The binder covers a largely helical surface of its target, a bacterial two-component transcriptional regulator of the LytTR family. Leucines, alanines and aromatic rings give this surface nonpolar patches, interspersed with charged side chains and stretches of loop.

Target sequence: MSGQPRVLIVDDEAHARINLRLALEALPGWRVAGECASAAAARAHLASDSVDVLLLDVQMPLESGLELARELSRLDSPPLVVFVTAHRGHALEAFDAHALDYVVKPVDERRLRQALERAGALLDQREAYARALRLYTDPAPGYWRSLTVRSVGRIDRVDLADVLWIESAGNYVSLHLAQRALLHRSTLGELERYLDPADFLRIHRRALVRRGQLLTLRQTQEGGYALALRCGQELAVSERYAAAVKAALRGS

Starting binder sequence: SNDDDDEDYTDAEIARSPANAERAIERALRRLRYYIRKGGSPDTIYDGFKRLVKLVAALEKAEAAAR

The binder is a 67-residue miniprotein that meets the target mainly through its second and third helices. All structures here are predicted, and each outcome is computed from them rather than measured. Every variant is made from, and compared with, the best design so far, called the incumbent.

## Variant 1: Ile45

For arginine in place of Ile45, the model expects binding to rise. In the binder's third helix, isoleucine rests against target Phe95. Arginine instead hydrogen-bonds to the backbone of Phe95 and packs against target Leu100. Nearby, binder Phe49 also gains contact with Leu100, while binder Ile36 loses Phe95. Arginine plausibly suits this site because it combines a long nonpolar stem with a hydrogen-bonding tip. Arg45 is carried forward.

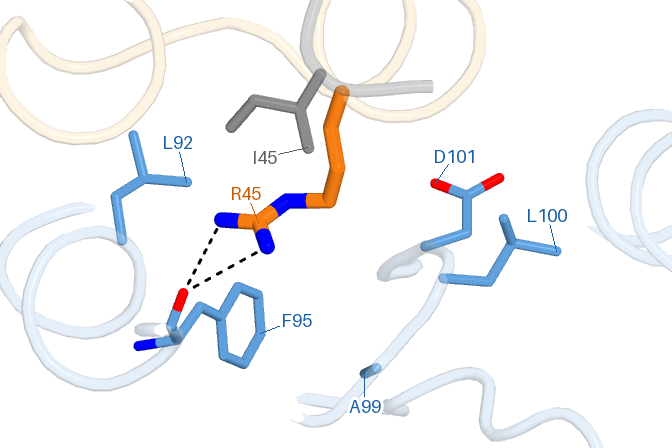
Arginine in place of Ile45 near target Phe95 and Leu100, with the old side chain gray, the new one orange and target residues blue. Here and below, any dashes link polar atoms that lie close in one sampled model; only those that persist from model to model count as bonds in the text.

## Variant 2: Phe49

When tyrosine is introduced in place of Phe49, predicted binding declines sharply. This third-helix phenylalanine lies against target Leu100, Leu133 and Tyr136. The variant cannot be placed reliably on the target, so its contacts are unknown. One inference is that this nonpolar patch offers the added hydroxyl neither room nor a partner. Phe49 stays.

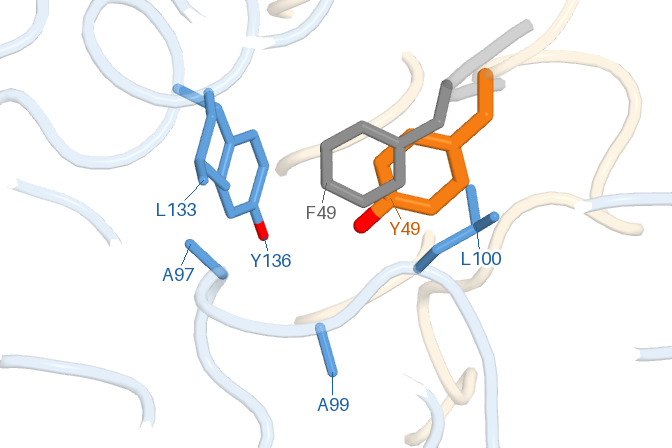
Tyrosine in place of Phe49, laid onto the incumbent's pose beside target Leu100, Leu133 and Tyr136.

## Variant 3: Arg37

The variant with methionine in place of Arg37 is predicted to engage the target about as strongly as the incumbent. From the second helix, arginine only grazes target Glu192, and methionine only grazes target Ala94, so little seems to be at stake. Binder Arg45 adds a hydrogen bond to the backbone of target Asp96 without evident benefit. The incumbent stands.

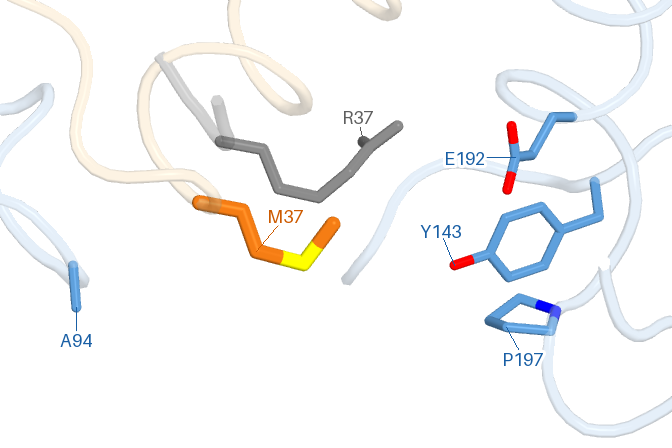
Methionine in place of Arg37, with target Ala94 and Glu192.

## Variant 4: Arg30

For serine in place of Arg30, the model expects binding to hold. This second-helix arginine hydrogen-bonds to the backbone of target Gly142 and leans on target Tyr194. With serine, the binder shifts and the short side chain hydrogen-bonds to target Arg193, which may offset the loss. The mutation is not kept.

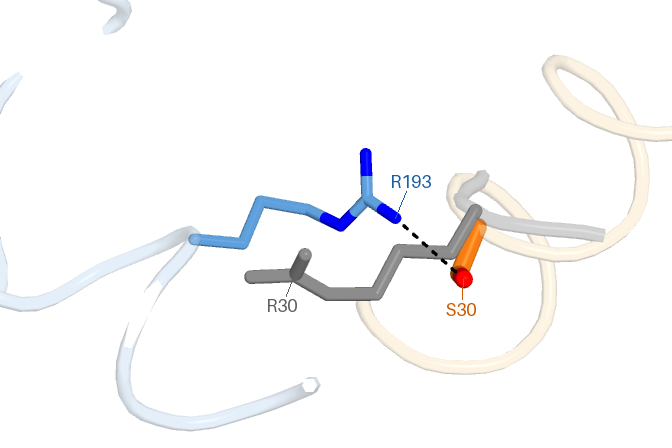
Serine in place of Arg30 near target Arg193, with the old binder laid onto the new pose.

## Variant 5: Arg45 and Tyr46

With glutamine in place of Arg45 and tryptophan in place of Tyr46, predicted binding declines. Glutamine packs against target Phe95 and bonds to the backbone of target Ala99, giving up arginine's bond to Phe95 and its contact with Leu100. Tryptophan keeps tyrosine's contacts with target Leu100 and Arg118 and adds Leu122. Extra packing thus guarantees no gain, although the cost cannot be assigned to either mutation. Both are dropped.

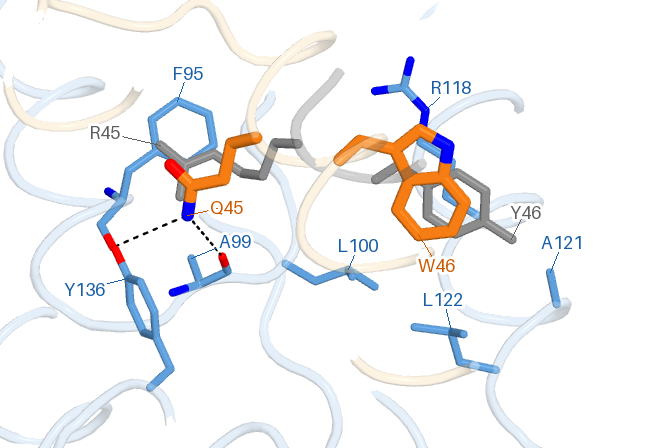
Glutamine in place of Arg45 and tryptophan in place of Tyr46, with target Phe95, Ala99, Leu100, Arg118 and Leu122.

## Variant 6: Leu32 and Arg33

The variant with phenylalanine in place of Leu32 and tyrosine in place of Arg33 is predicted to engage the target far less strongly than the incumbent. Both second-helix positions touch target Tyr136 before and after. Tyrosine also reaches target Ala140, but lacks arginine's hydrogen bonds to the target backbone at Leu135, Tyr136 and Asp138. The lost bonds, crowding by the new rings, or both could be responsible. The incumbent remains.

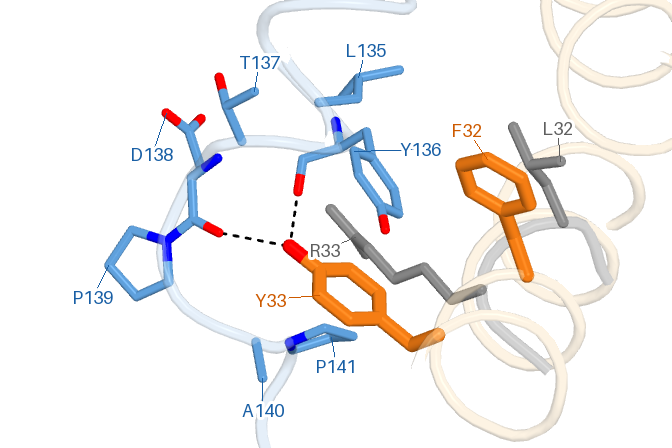
Phenylalanine in place of Leu32 and tyrosine in place of Arg33, with target Leu135, Tyr136, Asp138 and Ala140.

## Variant 7: Leu29 and Arg33

For isoleucine in place of Leu29 and histidine in place of Arg33, the model expects little change in binding. Isoleucine preserves the second helix's packing against target Leu135 and Tyr136. Histidine loses the backbone bonds to target Leu135 and Asp138, but still lies against Tyr136 and bonds to both its backbone and side chain. A smaller polar residue apparently can serve here. Neither mutation is retained.

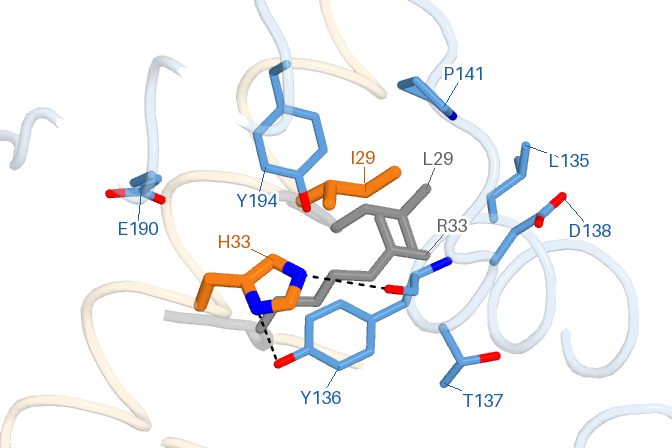
Isoleucine in place of Leu29 and histidine in place of Arg33, with target Leu135, Tyr136 and Asp138.

## Variant 8: Asp11 and Gly40

When the incumbent receives glutamate in place of Asp11 and alanine in place of Gly40, predicted binding holds steady. Position 11, in the first helix, has no lasting target contact with either side chain. Loop position 40 trades a marginal contact with target Leu92 for one with Tyr102. Binder Arg33 loses its backbone bond to target Asp138 at no apparent net cost. The incumbent is unchanged.

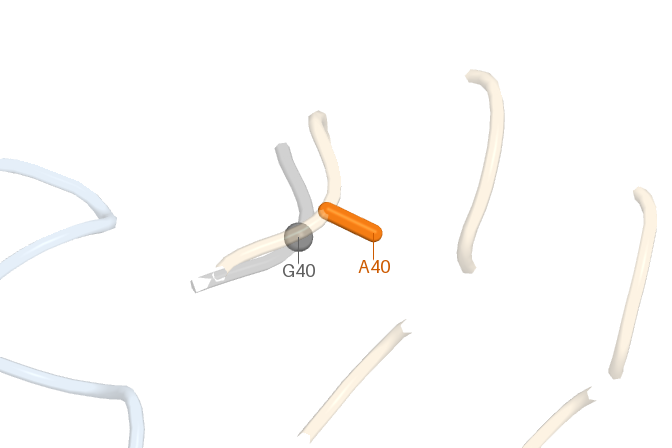
Alanine in place of Gly40, with no target residue close enough to be drawn.

## Variant 9: Ala57

The variant with leucine in place of Ala57 is expected to bind about as strongly as the incumbent. On the third helix, alanine scarcely reaches target Gln125 and Ala128, whereas leucine packs against both. Meanwhile, binder Phe49 exchanges target Leu100 for Tyr129. The contacts do not explain why the added packing brings no gain. Ala57 stays.

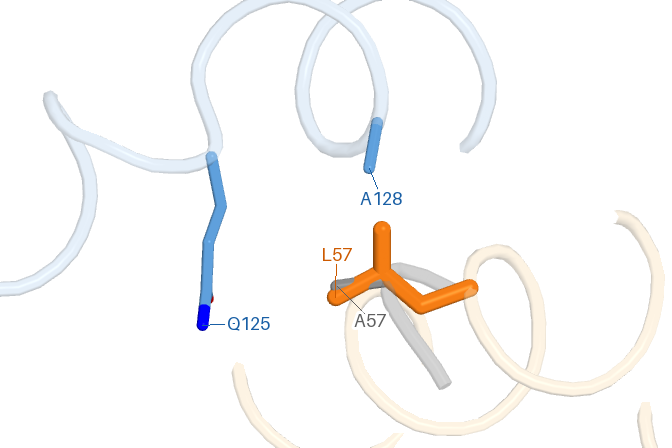
Leucine in place of Ala57, beside target Gln125 and Ala128.

## Variant 10: Ile36 and Lys54

For arginine in place of Ile36 and asparagine in place of Lys54, the model expects binding to rise. On the second helix, isoleucine's packing against target Tyr136 gives way to glancing contacts with Tyr136 and Asp96. On the third, asparagine hydrogen-bonds to target Gln125, where lysine has no steady partner.

The pose also shifts. Binder Tyr46 gains a bond to the backbone of target Arg118, binder Pro42 meets target Phe95, and binder Arg33 reaches target Ala140 while losing its backbone bond to Tyr136. Binder Arg45 and Phe49 leave target Leu100. The amide pairing and new seating may both help, but neither mutation is tested alone. Both are carried forward.

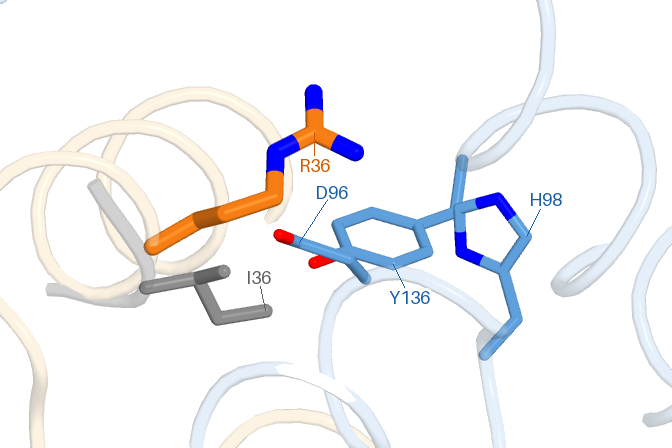
Arginine in place of Ile36 near target Asp96, His98 and Tyr136, with the old binder laid onto the new pose.

## Variant 11: Pro42 and Glu60

With valine in place of Pro42 and aspartate in place of Glu60, both in the third helix, predicted binding holds steady. Valine keeps proline's contact with target Tyr102 but loses Phe95, and aspartate preserves the salt bridge to target Arg131. Binder Glu63 loses its own bridge to Arg131, perhaps balanced by a new hydrogen bond from binder Tyr34 to target Glu192. Neither mutation is kept.

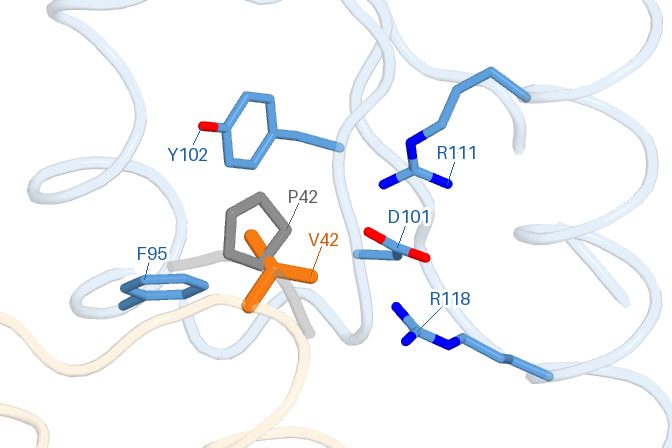
Valine in place of Pro42, with target Phe95, Asp101 and Tyr102.

## Variant 12: Pro42 and Ala62

The variant with isoleucine in place of Pro42 and histidine in place of Ala62 is predicted to engage the target more strongly than the incumbent. Where proline touches target Phe95 and Tyr102, isoleucine lies along the target strand at Asp101 and Tyr102. Binder Glu60 also gains packing against target Ala128. Position 62, farther along the third helix, has no stable contact either way. Isoleucine's greater reach than valine is a tempting explanation, but the pairing leaves the credit unresolved. Both mutations join the incumbent.

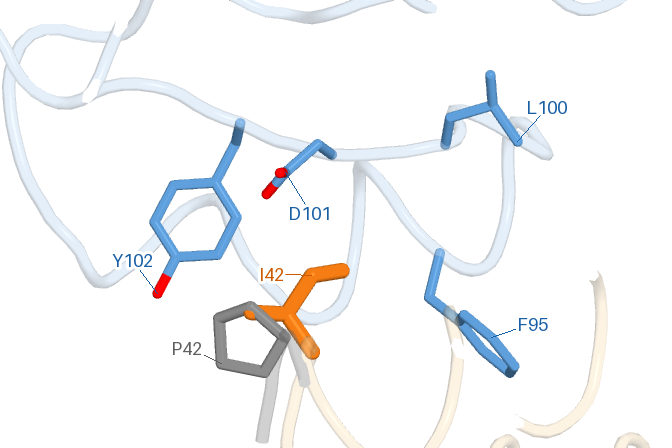
Isoleucine in place of Pro42, with target Phe95, Asp101 and Tyr102.

## Variant 13: Arg33

For threonine in place of Arg33, the model expects binding to hold. Arginine now bonds to the backbone of target Leu135 and rests on Ala140, while threonine merely brushes Ala140. New contacts from binder Arg30 to target Pro141 and from binder Arg37 to target Pro197 may compensate. Arg33 stays, though it appears dispensable here.

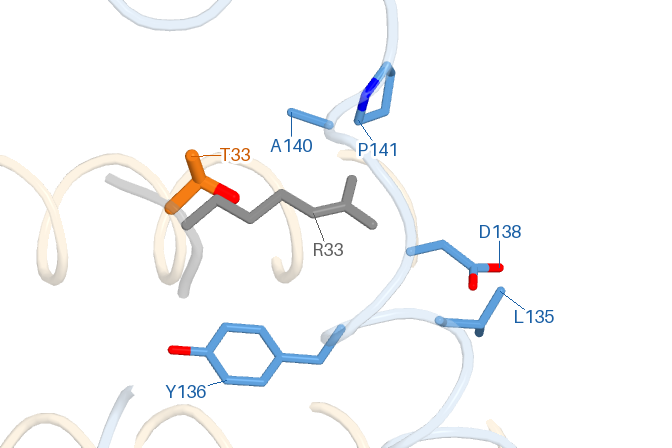
Threonine in place of Arg33, with target Leu135, Ala140 and Pro141.

## Variant 14: Glu7 and Glu60

When proline is introduced in place of Glu7 and methionine in place of Glu60, predicted binding stays about level. Loop position 7 has no persistent contact before or after. Glu60 forms a salt bridge with target Arg131 but also sits near the like charge of target Glu127. Methionine packs against Glu127 and keeps the contact with target Ala128, so removing both attraction and repulsion may roughly cancel out. The incumbent stands.

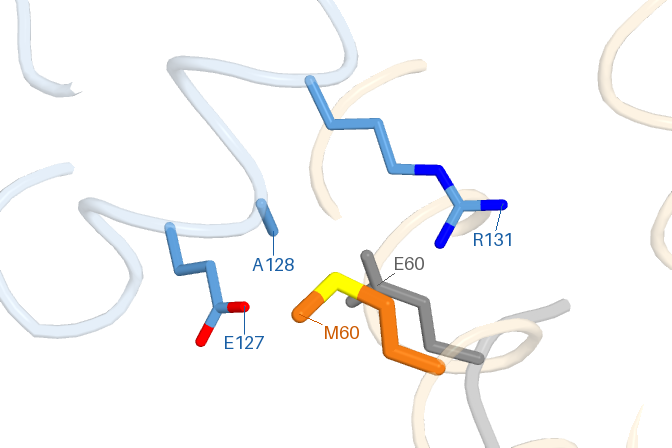
Methionine in place of Glu60, with target Glu127, Ala128 and Arg131.

## Variant 15: Gly39 and Leu52

The variant with leucine in place of Gly39 and arginine in place of Leu52 is predicted to bind far less strongly than the incumbent. The loop glycine lies just within reach of target Leu92, and the third-helix leucine sits against target Ala132. No dependable pose emerges for the variant. Arginine may force a charge into a nonpolar contact, or leucine may strain a turn that needs glycine's flexibility. Both are dropped.

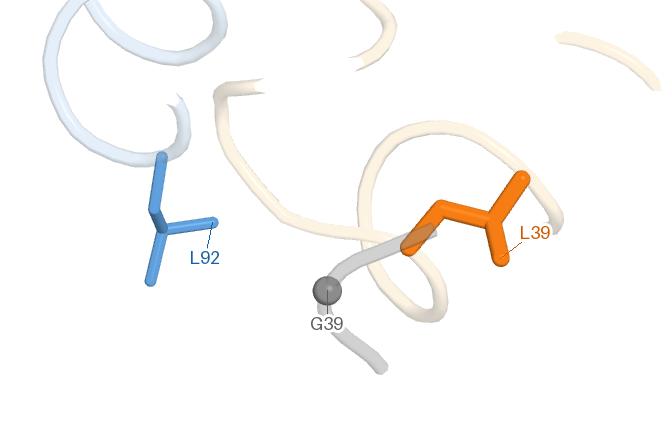
Leucine in place of Gly39, laid onto the incumbent's pose near target Leu92.

## What the predictions favor

The best design is variant 12, which carries Arg36, Ile42, Arg45, Asn54 and His62. Its predicted binding is far better than that of the starting design, and its interface is modelled with confidence.

Final binder sequence: SNDDDDEDYTDAEIARSPANAERAIERALRRLRYYRRKGGSIDTRYDGFKRLVNLVAALEKHEAAAR

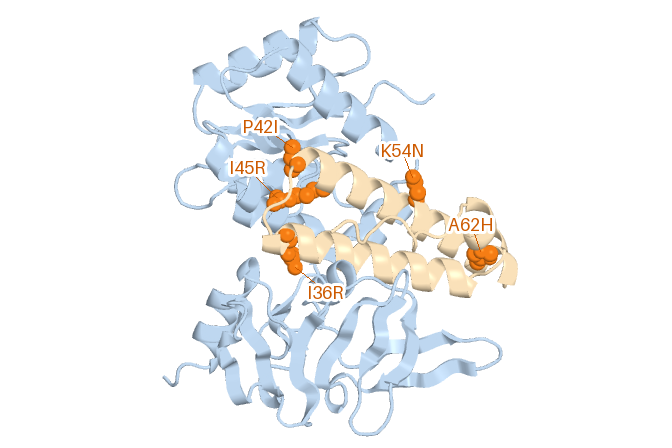
The final complex, with the target pale blue, the binder pale orange and side chains that differ from the start as orange spheres.

The predictions favor a nonpolar center. Binder Phe49, Leu52, Val53 and Val56 cover the target helix around Ala128, Tyr129 and Ala132, while binder Leu29 and Leu32 meet target Tyr136. Binder Tyr46 lies against target Leu100 and Arg118, and the aliphatic Ile42 against target Asp101 and Tyr102.

Around that center, they favor polar side chains with partners. Arginine at binder position 45 is the only mutation to improve predicted binding alone, although in the final pose it packs against target Leu92 and Phe95 without its earlier hydrogen bond. Binder Asn54 pairs with target Gln125, binder Asp43 with target Arg118, and binder Glu60 and Glu63 with target Arg131. Binder positions 30, 33, 37, 57 and 60 each tolerate some change.

The clearest thing to avoid is a hydroxyl on the binder's Phe49 ring. The predictions also disfavor three pairs whose members are not tested separately: aromatic rings at binder positions 32 and 33, glutamine at 45 with tryptophan at 46, and leucine at 39 with arginine at 52.